Biochemist: What surface does the binder cover on this VapC family toxin, from a type II toxin-antitoxin system of Novosphingobium naphthalenivorans?

The target is EEQLFLSVVSLAELRHGIERLDDGGRKAALDVWLTEQLAPRFEERLLLVDPGTADQWGRVVARTQSAGRPMGAMDAFLAAHALQHQLTLVTRNVSDFEAAGVRLFNPWTEGKQS

The starting minibinder, of 69 residues, is QIAILIRDPDGDLDEAYTEEFAEIAVAALGVDSEASKEDRKAFKKLLRKLLKEGKIPDNPQMAKFLAEN

Here is the predicted structure of the unmutated complex.
Amino acid sequence: EEQLFLSVVSLAELRHGIERLDDGGRKAALDVWLTEQLAPRFEERLLLVDPGTADQWGRVVARTQSAGRPMGAMDAFLAAHALQHQLTLVTRNVSDFEAAGVRLFNPWTEGKQS
Amino acid sequence: QIAILIRDPDGDLDEAYTEEFAEIAVAALGVDSEASKEDRKAFKKLLRKLLKEGKIPDNPQMAKFLAEN
């Protein structure tokens, strides 16, 4: 309930993915789901980019560059939100974030075949 | 990258496996052209397990995802 948060970056990525779909029932259903269910449900649990996020972003980008593991700008915002709010980042791509200094959880480890 | 953030629930990250997580993951895989076939299969396995264990309720979006491929 109050344990899950969504970054506005993830909302942007979902919208981007939906817009890339061919027009049809699937695209329309996902659009309604995003607009009428997901975004309102997370309204008070949606993490926005503010000055604290920007500060963490700069630290994350510098840290990952110094480690030889440069991170894309959007991934760095996800890491910044996790650091800013002391949250664990839940992602299947934990290797992308290893140098960022964030707590990570890969839910795929329970479903991975080998 | 579509990611969720979770407040540390006293180290029990199994509480991250919620209907909200499953819905977001299904949507993400549905729109992510870079998701591998292995990742989709692994998530279908996880989703079936969560449904069988009663951790999440059946959901039309999830049912469609499981029926595809």

Structural biologist: It covers a target strand at T88 to V90, loops near both termini, and a helical face including W33, L38 and F42. All structures here are computed, and each change's effect is inferred from prediction rather than measured. Changes are always to the binder, and each variant is compared with the incumbent, the best design so far.

Biochemist: Take I6H with A27F. Binder I6 lies on target Q3, L4, T88 and V90, and A27 on target W33. How would you characterise the effect?

Structural biologist: Predicted binding suffers greatly. No reliable pose emerges, so a polar ring on the strand and crowding at W33 are only possible explanations.

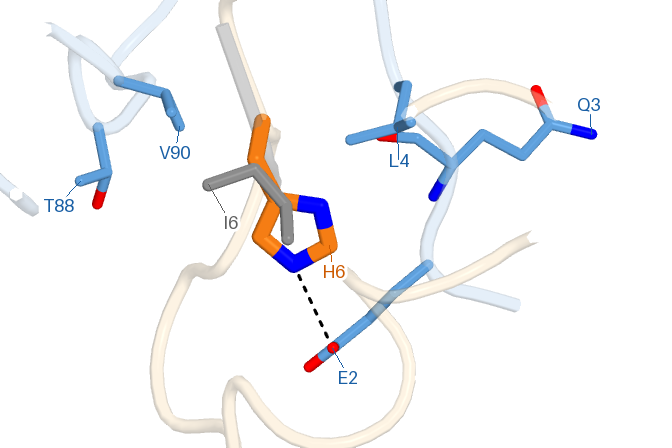
I6H near target Q3, L4, T88 and V90, with the old side chain gray, the new orange and target residues blue. Each close-up shows one of several predicted models, with close polar atoms joined by dashes; the description keeps to bonds found in a majority of the models.

Biochemist: Does I6V with I24E reduce the hold? Binder I6 pairs backbones with target T88, and I24 nestles against target W33, L38 and F42.

Structural biologist: Yes, the predicted hold is much reduced, again without a trustworthy pose. Charge probably suits that greasy patch poorly, though the valine may contribute.

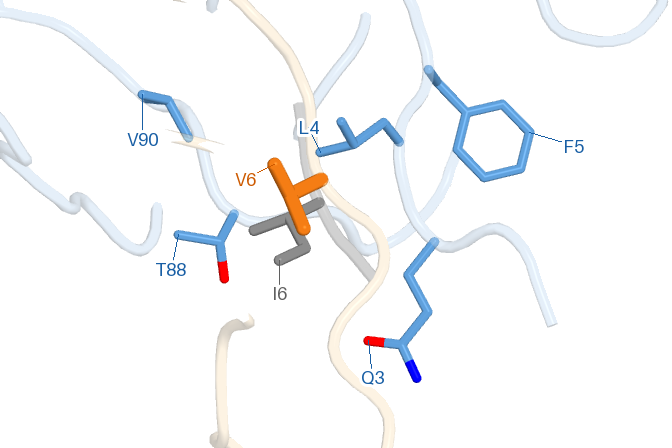
I6V near target L4, T88 and V90.

Biochemist: What is the net effect of Q1S with Q61L? Binder Q1 hydrogen-bonds to target N93 and D96, while Q61 grazes target L30 and W33.

Structural biologist: A predicted net gain, and this becomes the incumbent. Serine hydrogen-bonds to target D75 through backbone and side chain, and leucine settles on W33. Either could account for it.

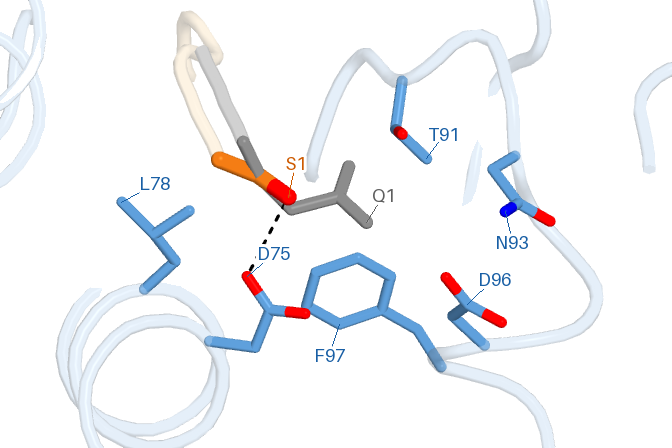
Q1S near target D75, N93, D96 and F97.

Biochemist: Is I6V with L13H likely to gain or lose affinity? Binder I6 touches target L4, T88 and V90, and L13 touches target F105.

Structural biologist: It is predicted to lose affinity and is dropped. Histidine keeps F105, while valine retains the backbone pairing but stops packing against T88. The shorter side chain may fill that space less well.

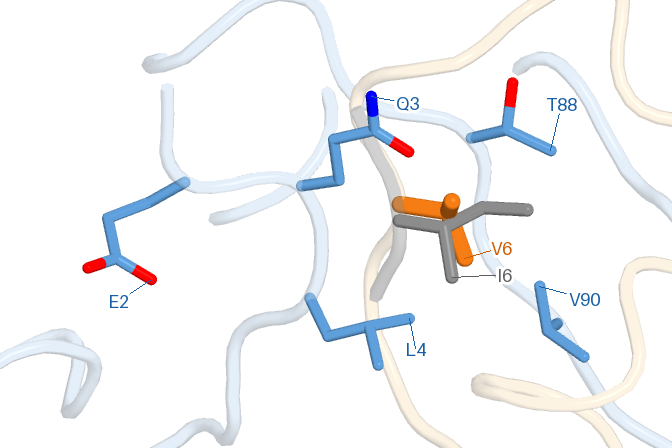
I6V near target L4, T88 and V90.

Biochemist: Characterise I2V, where the binder's isoleucine rests on target E13 and L14.

Structural biologist: Predicted binding is essentially unaltered, so the incumbent stays. Valine reaches the same residues, suggesting the extra carbon matters little.

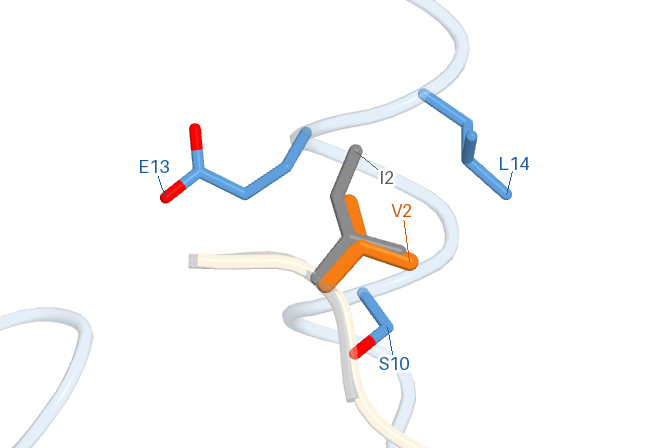
I2V near target E13 and L14.

Biochemist: Does A3V with L5M weaken the hold? Binder A3 touches target S10 and L89, and L5 lies among target H81, A82, L87 and L89.

Structural biologist: No, the modelled hold is about the same, and neither is kept. Both reach target L78, while methionine gives up L89. This region seems to accept some hydrophobic reshuffling.

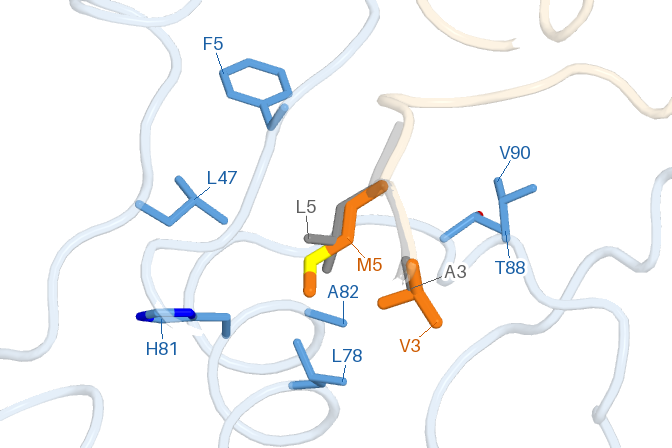
L5M and A3V near target L78, H81 and A82.

Biochemist: What is the net effect of L13H with G30F? Binder L13 sits on target F105, and G30's backbone hydrogen-bonds to target R26.

Structural biologist: A net gain in predicted binding, and both carry forward. Histidine stays on F105, and phenylalanine trades the hydrogen bond for packing against target R26 and L30. That added surface plausibly helps, though it is never tested alone.

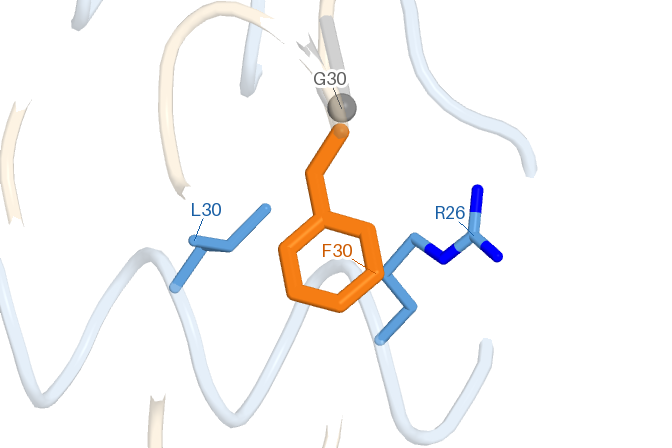
G30F near target R26 and L30.

Biochemist: Assess S1M, which replaces the binder serine bonded to target D75.

Structural biologist: It is expected to lose affinity, so serine stays. Methionine lies against target L78 and F97, and its backbone bonds to target E13, but D75 is released. The new contacts apparently cannot repay that loss.

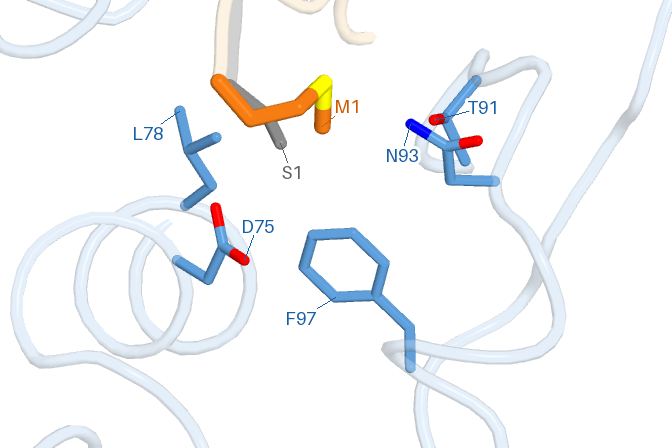
S1M near target D75, L78 and F97.

Biochemist: How does F43L affect binding? The binder's phenylalanine leans on target W108.

Structural biologist: Predicted binding improves greatly, giving a new incumbent. Leucine also leans on W108, while binder R7 gains a salt bridge to target E1 and binder A16 meets target V90. A smaller side chain may let the binder seat better, but the local contacts don't explain the gain.

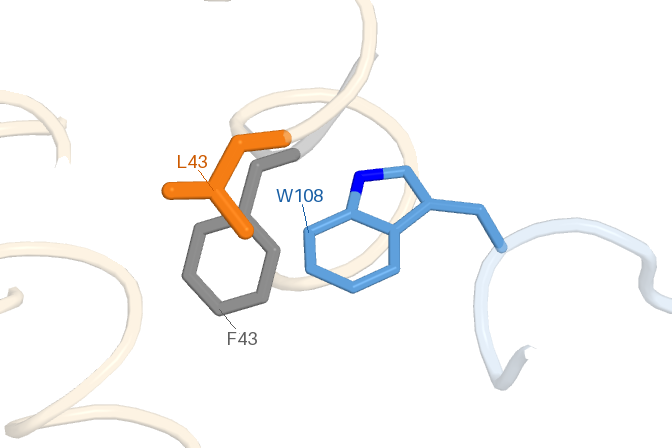
F43L near target W108.

Biochemist: Does Y17E loosen the hold? The binder's tyrosine covers target F105 and P107.

Structural biologist: Yes, the predicted hold is reduced, and tyrosine stays. Glutamate touches target L4 instead, and binder H13 also leaves F105. A carboxylate is probably a poor substitute for a ring on this nonpolar surface.

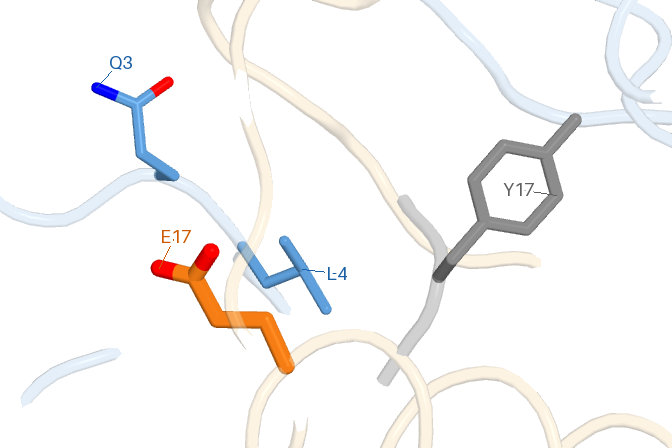
Y17E near target Q3 and L4, with the old binder laid onto the new pose.

Biochemist: What is the net result of A25S with L46P? Binder A25 skims target W108, and L46 presses on target P107 and W108.

Structural biologist: A large predicted loss, so both are discarded. Serine still only skims W108, and proline loses P107. Proline lacks a backbone NH and may distort this binder helix, although serine could share the blame.

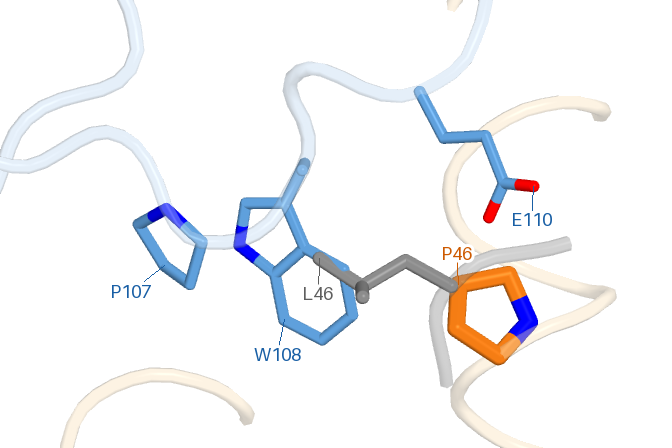
L46P near target P107 and W108.

Biochemist: Would A3S with E23W gain or lose affinity? Binder A3's backbone bonds to target S10, while E23 touches target W33 and forms a salt bridge with target R41.

Structural biologist: It is predicted to lose a great deal, and the incumbent stands. Serine adds a hydrogen bond to target V90's backbone, and tryptophan keeps W33 but forfeits the salt bridge. That forfeit, or a hydroxyl in nonpolar surroundings, could be responsible.

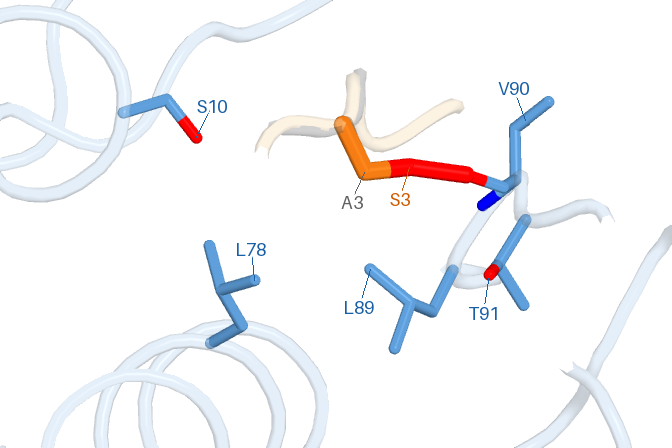
A3S near target S10, L89 and V90.

Biochemist: Characterise T18A with K45N. Binder T18 touches target L4, and K45 has no lasting target contact.

Structural biologist: Modelled binding suffers badly, so neither survives. Neither new residue holds a contact, and binder A16 leaves target V90 and F105. Threonine may organise that binder loop, or asparagine, a poor helix former, may unsettle its helix.

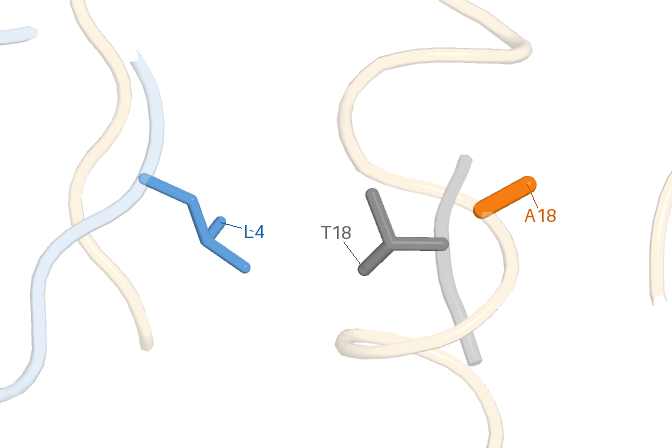
T18A near target L4.

Biochemist: Does P9F with T18F reduce the hold? Binder P9 just brushes target Q3, and T18 rests on target L4.

Structural biologist: Yes, sharply in the prediction, and both are dropped. Binder F9 reaches target T88 and F105, but binder I6 and H13 lose their respective packing there, and F18 finds no stable partner. The new ring at 9 may simply displace existing contacts, or losing threonine may matter.

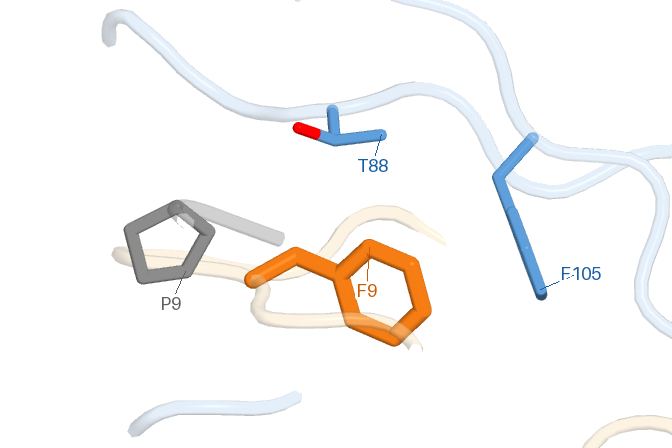
P9F near target T88 and F105, with the old binder laid onto the new pose.

Biochemist: What is the net effect of S1M with I4L? Binder S1 bonds to target E13 and D75, and I4 lies on target L4 and V90.

Structural biologist: A predicted net loss, leaving the incumbent in place. Methionine again gives up D75, while leucine keeps the backbone pairing but shifts its packing to target F42. S1M already fares worse alone, so leucine's effect is unclear.

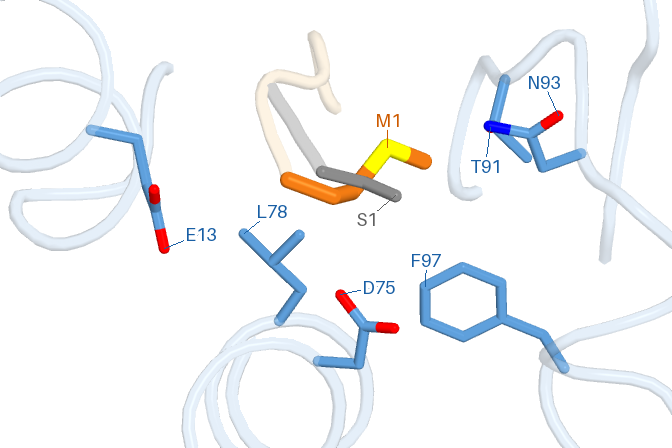
S1M near target E13, D75, L78 and F97.

Biochemist: Assess E15A with K45R. Binder E15 lies against target Q3, and K45 makes no persistent contact.

Structural biologist: It is expected to gain affinity and becomes the incumbent. Alanine only grazes target Q3 and L4, and arginine stays clear, so contacts offer no explanation. Removing a negative charge near the target's acidic N-terminus might help.

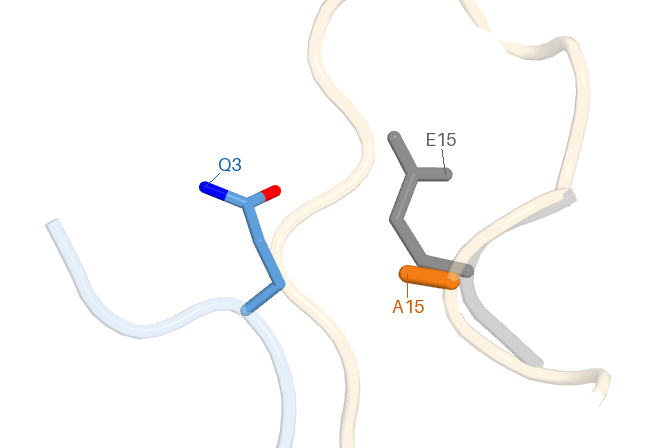
E15A near target Q3.

Biochemist: How would you characterise H13F with L46F? Binder H13 meets target F105, and L46 meets target P107 and W108.

Structural biologist: Predicted binding suffers greatly, and neither is kept. Binder F13 leaves the target, and F46 loses W108. The larger rings may fit poorly, but their effects cannot be separated.

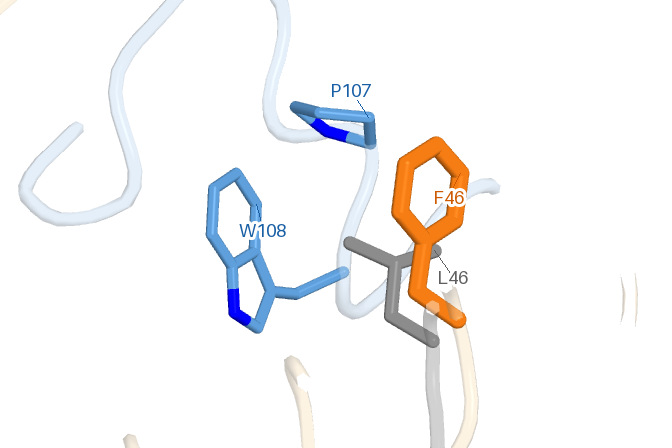
L46F near target P107 and W108.

Biochemist: Which design is best overall?

Structural biologist: The one carrying Q1S, L13H, E15A, G30F, F43L, K45R and Q61L. Its interface is confidently modelled, and it is predicted to bind far better than the start.

Its sequence is SIAILIRDPDGDHDAAYTEEFAEIAVAALFVDSEASKEDRKALKRLLRKLLKEGKIPDNPLMAKFLAEN

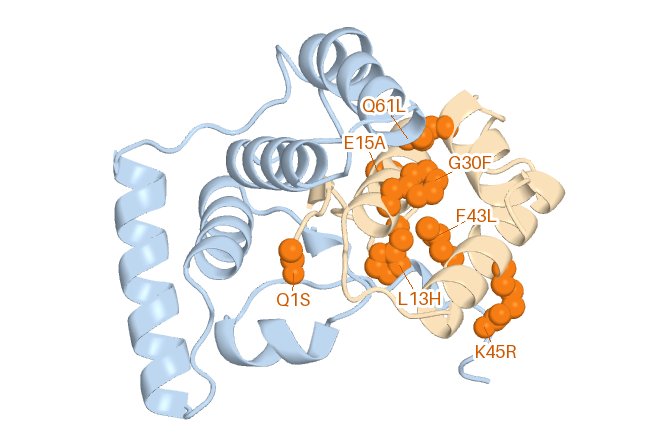
The final complex, with the target pale blue, the binder pale orange and side chains that differ from the start as orange spheres.

Biochemist: What does this target want from a binder?

Structural biologist: The predictions favor a hydrophobic strand, binder I4, L5 and I6, pairing backbones with target V90, F5 and T88. Ahead of it, they favor serine at binder position 1 for target D75 and modest nonpolar residues at 2 and 3. The target's helical face suits binder I24, F30 and L61, with E20 and E23 balancing target R41. Target F105 suits tyrosine at binder 17, and target W108 suits leucines at 43 and 46.

The clearest things to avoid are methionine at binder position 1, glutamate at 17 and a return to phenylalanine at 43. Paired changes also warn, less firmly, against replacing binder I6, T18 or L46, putting charge at 24, or removing E23's salt bridge.